# Mutating a minibinder against a 2Fe-2S ferredoxin-type protein

The target is a 2Fe-2S ferredoxin-type domain-containing protein from a Gammaproteobacteria bacterium.

Target sequence: MAKQQMSITVNGDLHELLVSDRQTLLDVIRDQLSLTGTKRGCTTGACGVCTINNEQGEAIFSCLTHALEWDGESITTIEGLESNGELDAMQTAFIEHGALQCGFCTPGVIMSAKAVVNKYPQPTEEQINAGMAGVLCRCTGHIKVKQAIRNDHRIRTRAHQND

Starting binder sequence: GVMRELRRLRRLAFREARRENYRRALRYIRRIRRLVFKNLDSPEGKEYHRLLMQTNIDMLEYLRSQ

Predicted structure:
């Protein structure tokens, strides 16, 4: 199949790529950009391990969206959460609450959790449950993940107070 | 409303895909995605999101069968 030129900003870096209409965003992220922190899973939306954030901070299942749709757009993967050698508050919260059981599921879980707090910085239980319903897997303890999400605001606020 | 427009865009996406106008088909899918996320907070937001997901699954299956 013929490949077409597209541009995409990933983790703040602009990329010019040749892609086919049959490539998913996940294919581009993993195979062309070598950003392997975003995992391949069910490819049906059931597991959420492929989750990344769009420019607005919303959760996107990268395995269920075509790469060419994203021409001219910006995304953030798990690799883009660390800034200037410092972990994002959500990454820190996961570590502090022991929400890291398995490296396969954790990137997608973190990116989904980021989408929750990007929308609701101090989310209610219902907002956490709704945002995480399709992504929590058996490898990661659901209780610990929710504790990390609740603590994100406190960790983010703590960091500003140390300035 | 929003669901009527989503269904219209889906019909157009698959019409273009059957005509082998794949880039244009994917532009319709991008419009579906943007409309869904613009309206995600509405009471019908989950239904809109399910339509987007099913549309992506169906189009991926279609393109891979070609």
């Amino acid at each position: 199949m013929a490949k077409q030129q597209m541009s995409i900003t990933v983790n703040g870096d602009l990329h010019e790529l040749l892609v086919s209409d049959r490539q998913t965003l996940l294919d581009v992220i993993r195979d062309q950009l070598s950003l392997t922190g975003t995992k391949r899973g069910c490819t049906t939306g059931a597991c959420g391990v492929c989750t990344i954030n769009n420019e607005q901070g919303e959760a996107i299942f990268s395995c269920l969206t075509h790469a060419l749709e994203w021409d001219g757009e910006s995304i953030t993967t798990i690799e883009g959460l660390e800034s200037n050698g410092e972990l994002d508050a959500m990454q820190t919260a996961f570590i502090e609450h022991g929400a890291l059981q398995c490296g396969f599921c954790t990137p997608g879980v973190i990116m989904s959790a980021k989408a929750v707090v990007n929308k609701y910085p101090q989310p209610t239980e219902e907002q956490i449950n709704a945002g995480m319903a399709g992504v929590l897997c058996r490898c990661t303890g659901h209780i610990k993940v929710k504790q990390a999400i609740r603590n994100d605001h406190r960790i983010r606020t703590r960091a500003h107070q140390n300035d | 409303g929003v669901m009527r427009e989503l269904r219209r865009l889906r019909r157009l996406a698959f019409r273009e895909a059957r005509r082998e106008n794949y880039r244009r088909a994917l532009r319709y899918i991008r419009r579906i995605r943007r409309l869904v996320f613009k309206n995600l907070d509405s009471p019908e937001g989950k239904e809109y999101h399910r339509l987007l997901m099913q549309t992506n699954i169906d189009m991926l299956e279609y393109l891979r069968s070609q």

All structures here are computed models, and the binding outcomes are predictions drawn from them, not measurements.

1. The first step puts alanine in place of the binder's Ile29, a helix 2 residue that only grazes target His66 and Glu69. This is predicted to destabilize the complex severely, so the starting design remains the parent sequence. No reliable binding mode emerges, which such light contacts do not explain.

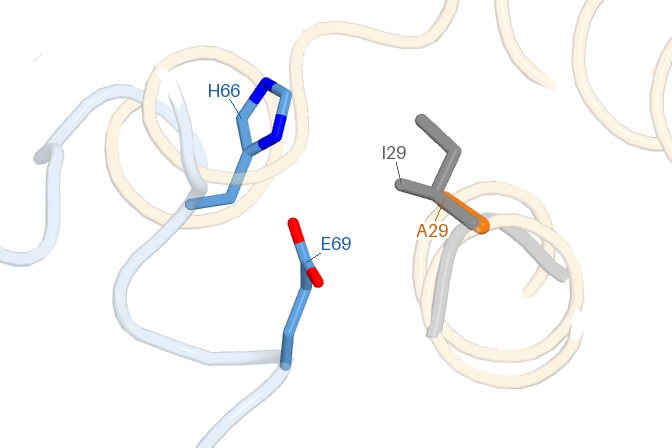
Alanine in place of Ile29, overlaid on the parent's pose near target His66 and Glu69, with the old side chain gray, the new one orange and target residues blue. Throughout, dashed lines are the polar contacts of just the one model drawn; the description keeps to bonds found in a majority of the models.

2. Isoleucine goes in place of Arg30, which rests against target Glu69 from helix 2. A large destabilization is predicted. The binder has no clear placement, perhaps because a short, branched hydrocarbon suits this acidic patch less than a long, positive side chain.

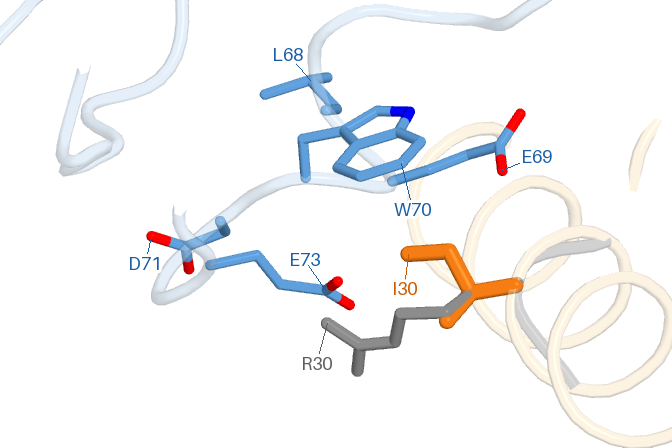
Isoleucine in place of Arg30, overlaid on the parent's pose near target Glu69, Asp71 and Glu73.

3. Tyrosine in place of Phe37 adds a hydroxyl to a helix 2 ring lying against target Glu58 and Ile60. The mutation is predicted to stabilize the complex and joins the parent sequence. Tyr37 keeps both contacts and gains a hydrogen bond to the backbone of target Ala59, the likely source of the improvement.

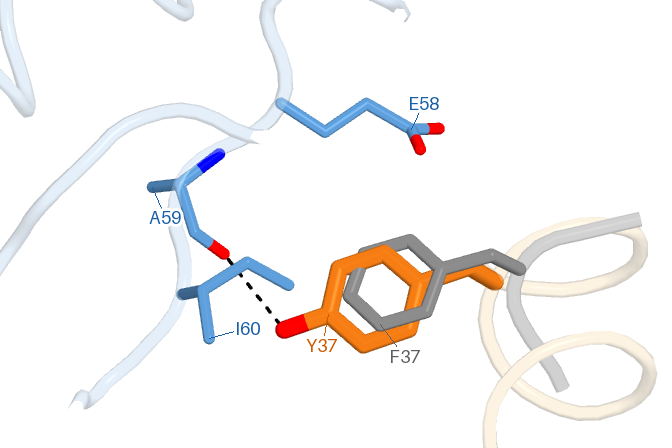
Tyrosine in place of Phe37, with target Glu58, Ala59 and Ile60.

4. This step combines phenylalanine in place of Ile29 with leucine in place of Asn56. In the parent, Ile29 touches target Glu69, while Asn56, on helix 3, contacts target Leu64 and His66 and hydrogen-bonds to the Leu64 backbone. The pair is predicted to destabilize the complex greatly. No dependable pose results, and this step alone cannot apportion the blame.

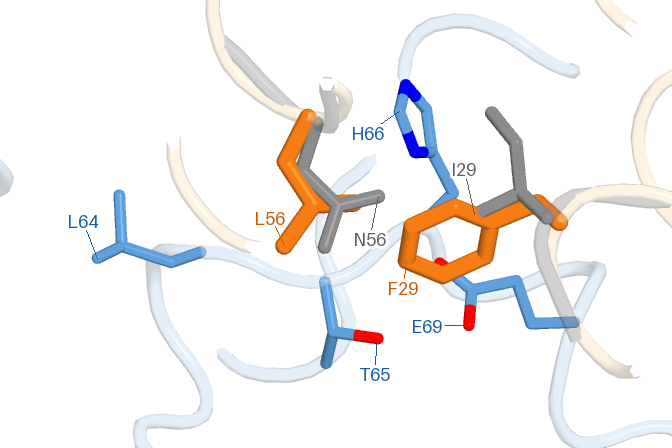
Phenylalanine in place of Ile29 and leucine in place of Asn56, overlaid on the parent's pose near target Leu64, His66 and Glu69.

5. Leucine in place of Asn56 now comes alone, removing the amide that bonds to the backbone of target Leu64. Strong destabilization is again predicted, with no settled pose. Leucine is similar in size but its side chain cannot hydrogen-bond, suggesting that the polar group matters.

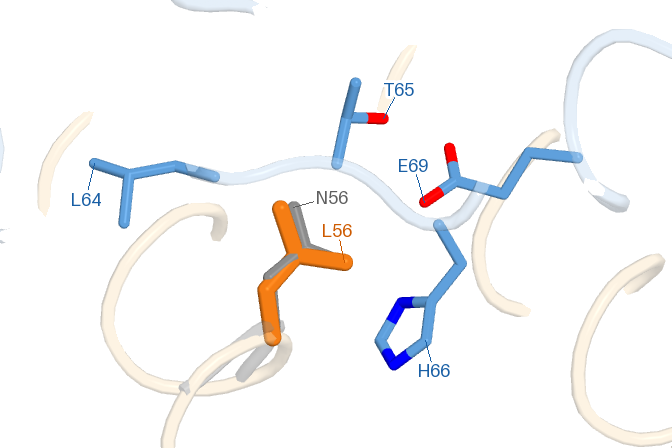
Leucine in place of Asn56, overlaid on the parent's pose near target Leu64, Thr65 and His66.

6. Methionine goes in place of Arg33, a helix 2 residue that forms salt bridges with target Glu69 and Glu73, bonds to the Glu69 backbone and leans on target Trp70. The complex is predicted to be much less stable, and its arrangement is uncertain. Methionine offers a flexible chain but no charge, so the lost polar contacts probably matter most.

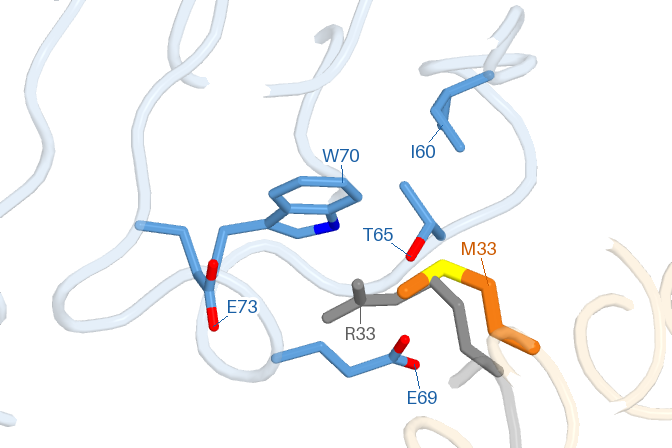
Methionine in place of Arg33, with target Glu69, Trp70 and Glu73.

7. Next is tyrosine in place of Arg30, which in the current parent touches target Glu69 and hydrogen-bonds to the backbone of target Asp71. This is predicted to destabilize the complex sharply, leaving no trustworthy pose. A ring apparently replaces arginine's charge and reach no better than isoleucine does.

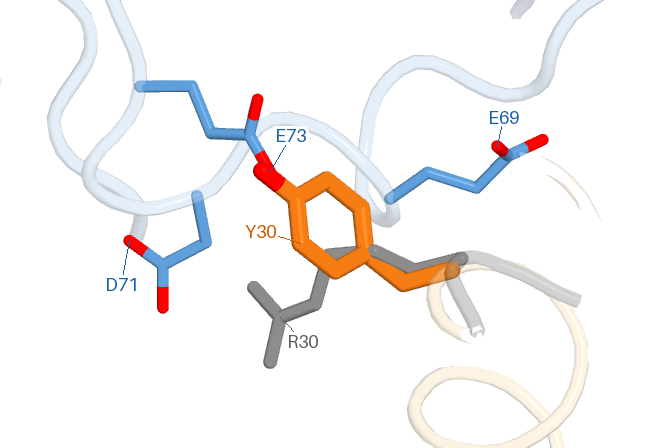
Tyrosine in place of Arg30, overlaid on the parent's pose near target Glu69, Asp71 and Glu73.

8. Glutamate in place of Tyr37 replaces the side chain that meets target Glu58, Ile60 and the Ala59 backbone. The prediction is a heavily destabilized complex with no well-defined geometry. Losing the ring is a plausible cause, possibly compounded by repulsion from Glu58.

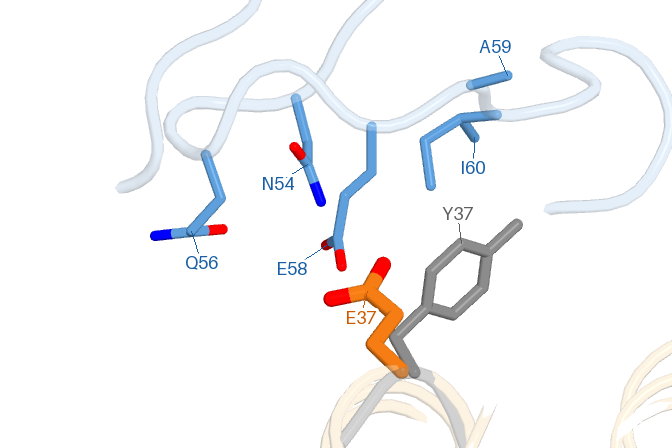
Glutamate in place of Tyr37, overlaid on the parent's pose near target Glu58, Ala59 and Ile60.

9. Lysine goes in place of Asn56, beside target Leu64 and His66. It is predicted to destabilize the complex greatly, and no new contacts can be assigned reliably. Lysine can donate hydrogen bonds, but may be too long to reproduce asparagine's bond to the backbone.

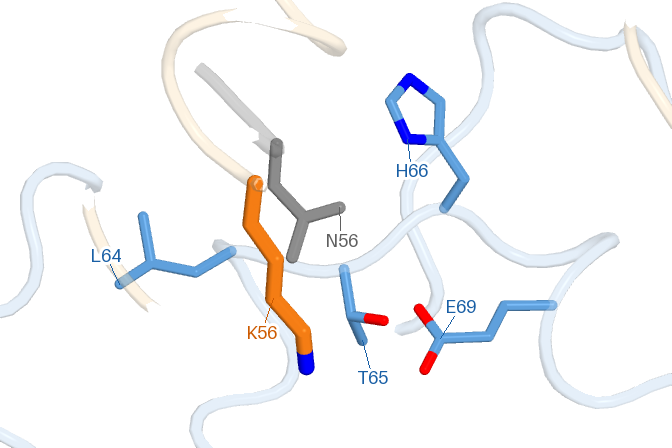
Lysine in place of Asn56, with target Leu64, His66 and Glu69.

10. Isoleucine in place of Met3, a helix 1 residue with no consistent target contact, accompanies arginine in place of Asn56, the partner of the target's Leu64 backbone. Together they are predicted to destabilize the complex severely. The binder's position is unresolved, so contacts cannot separate their effects.

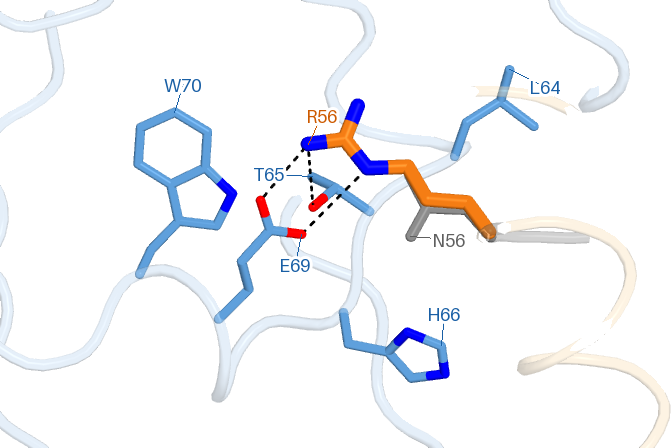
Arginine in place of Asn56 in the double mutant, with target Leu64, His66 and Glu69.

11. Arginine in place of Asn56 is tried alone, at the same site against target Leu64 and His66. A large predicted loss of stability follows. Arg56 touches target Leu64 and Thr65 and forms a salt bridge with Glu69, but the backbone hydrogen bond disappears. Binder Leu26, His49 and Ile57 also lose contact with target Asp21, Phe61 and Leu64, respectively. Taken with leucine and lysine, this suggests that the site needs a compact hydrogen-bonding group.

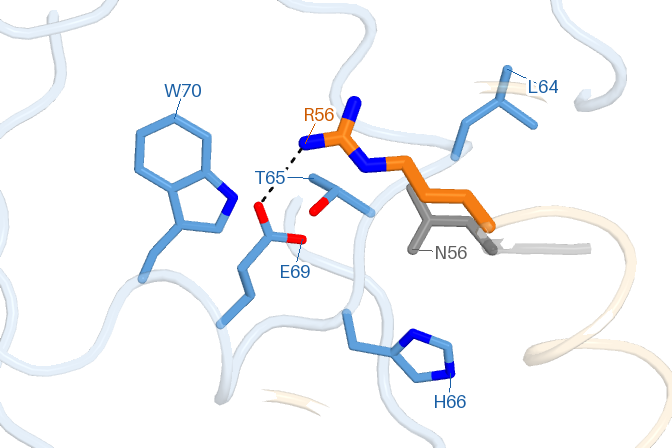
Arginine in place of Asn56 alone, with target Leu64, Thr65 and Glu69.

12. Valine goes in place of Tyr37, which spans target Glu58, Ala59 and Ile60. This mutation is predicted to be strongly destabilizing and yields no convincing pose. Since valine is uncharged, the problem it shares with glutamate is probably the missing ring and its reach.

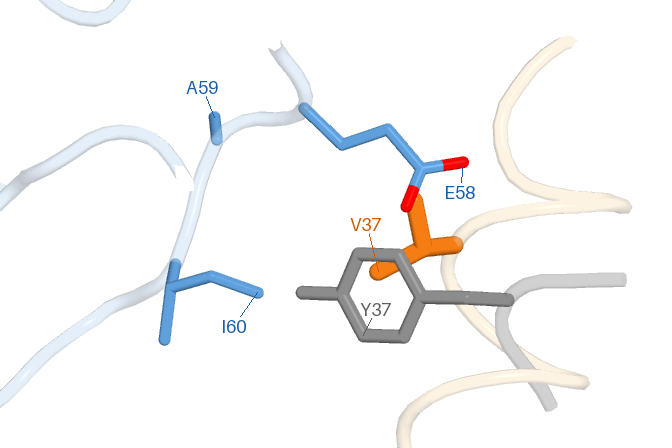
Valine in place of Tyr37, with target Glu58, Ala59 and Ile60.

13. Tyrosine in place of Met59 changes a helix 3 contact with target His66. The model predicts a far less stable complex. Tyr59 still meets His66, but binder Tyr22, Leu26 and Leu63 all lose contact with target Asp21, so the bulky ring may shift how the binder sits.

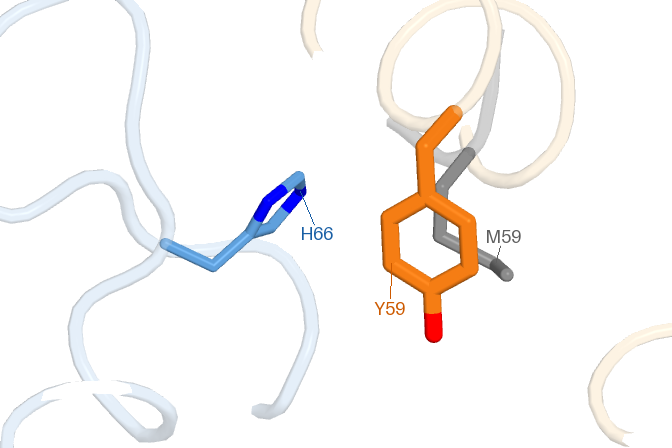
Tyrosine in place of Met59, with target His66.

14. Lysine goes in place of Arg34, which forms a salt bridge from helix 2 to target Glu73. The swap is predicted to stabilize the complex and is carried forward alongside Tyr37. Lys34 makes the same bridge, so the contacts do not explain the gain.

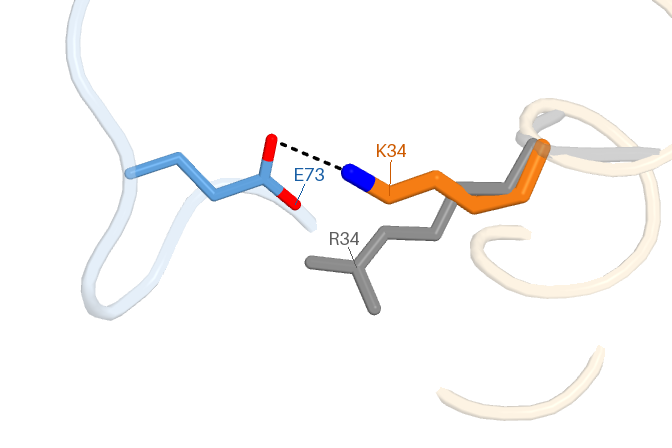
Lysine in place of Arg34, with target Glu73.

15. This step pairs methionine in place of Leu26 with phenylalanine in place of His49. Leu26, on helix 2, touches target Asp21, His66 and Leu68, and His49, on helix 3, touches target Phe61. The combination is predicted to destabilize the complex, so the parent sequence stays. Phe49 keeps its contact, but Met26 loses Asp21, and binder Arg33 loses its bond to the target's Glu69 backbone. These losses may contribute, though neither mutation is tested alone.

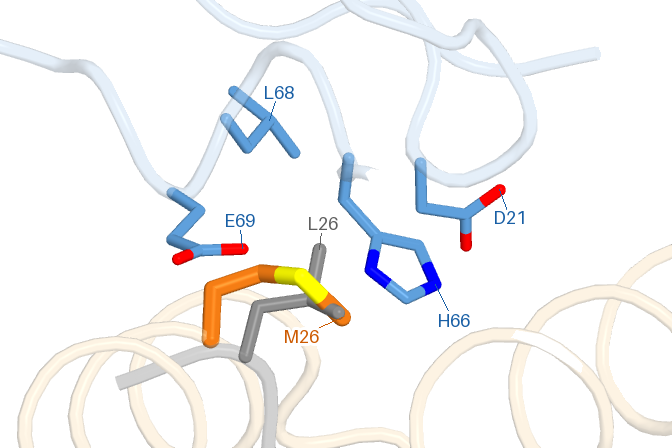
Methionine in place of Leu26, with target Asp21, His66 and Leu68.

16. Phenylalanine in place of Leu26 comes with lysine in place of Ile29. The leucine lies against target Asp21, His66 and Leu68, while the isoleucine just brushes target His66 and Glu69. The pair is predicted to stabilize the complex, and both enter the parent sequence. Phe26 keeps leucine's contacts and also reaches Glu69, with which Lys29 forms a salt bridge. Binder Leu60 gains contact with target Leu64, and binder Leu63 with target His66. Meanwhile, binder Arg33 loses its backbone hydrogen bond, and binder His49 and Met53 lose target Phe61 and Leu64, respectively. Broader packing and better charge pairing plausibly outweigh these losses, but neither mutation can be credited separately.

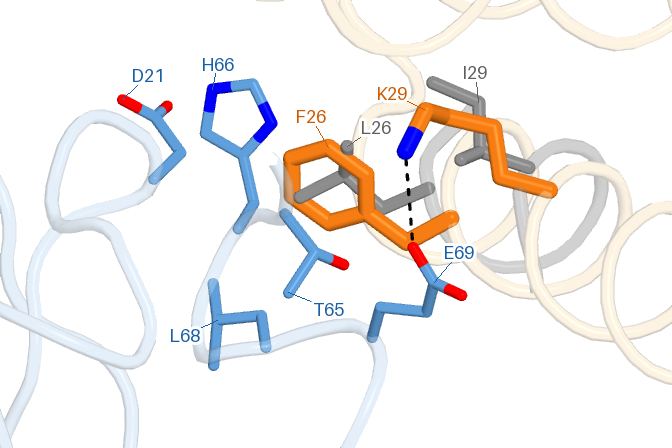
Phenylalanine in place of Leu26 and lysine in place of Ile29, with target Asp21, His66, Leu68 and Glu69.

17. Valine goes in place of Leu63, a helix 3 residue that touches target His66 and hydrogen-bonds through its own backbone to target Arg22. Predicted stability is essentially unchanged, and the parent sequence keeps leucine. Val63 rests against both target residues without that hydrogen bond, suggesting some tolerance here.

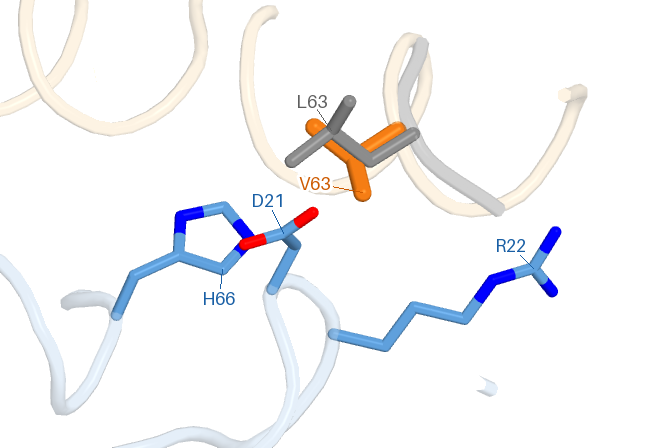
Valine in place of Leu63, with target Asp21, Arg22 and His66.

The best design comes from step 16 and carries Phe26, Lys29, Lys34 and Tyr37. Its interface is modeled with confidence, and its complex is predicted to be far more stable than the starting one.

Final binder sequence: GVMRELRRLRRLAFREARRENYRRAFRYKRRIRKLVYKNLDSPEGKEYHRLLMQTNIDMLEYLRSQ

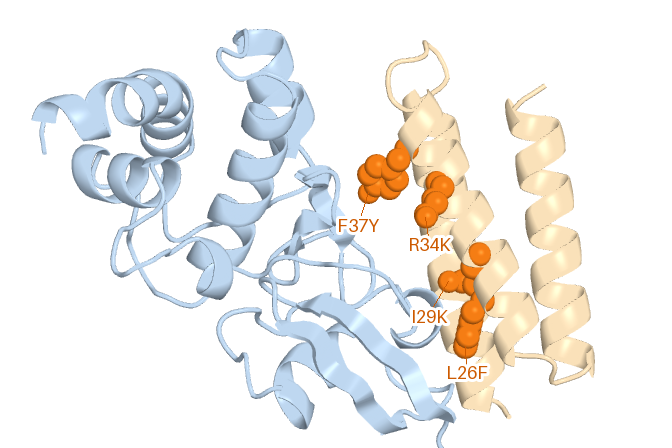
The whole final complex, with the target pale blue, the binder pale orange and the side chains that differ from the start as orange spheres.

Against this target, the predictions favor long, positive side chains on helix 2 facing the target's Glu69, Asp71 and Glu73. That means keeping binder Arg30 and Arg33, with the unvaried Arg23 also pairing with this acidic patch. Lysine is favored at 29 together with phenylalanine at 26. It is also favored at 34, although that salt bridge is absent from the final model. Position 37 does best with tyrosine, which combines ring packing with a hydrogen bond to the target's backbone.

On helix 3, the predictions favor compact, polar Asn56 at the backbone of target Leu64. Around it, the binder's nonpolar Met53, Met59, Leu60 and Leu63 cover target Phe61, Leu64 and His66, with valine tolerated at 63. The changes to avoid are alanine at 29, the uncharged replacements tried at 30 and 33, loss of the ring at 37, tyrosine at 59, and leucine or a long basic residue at 56, even one that offers a new salt bridge.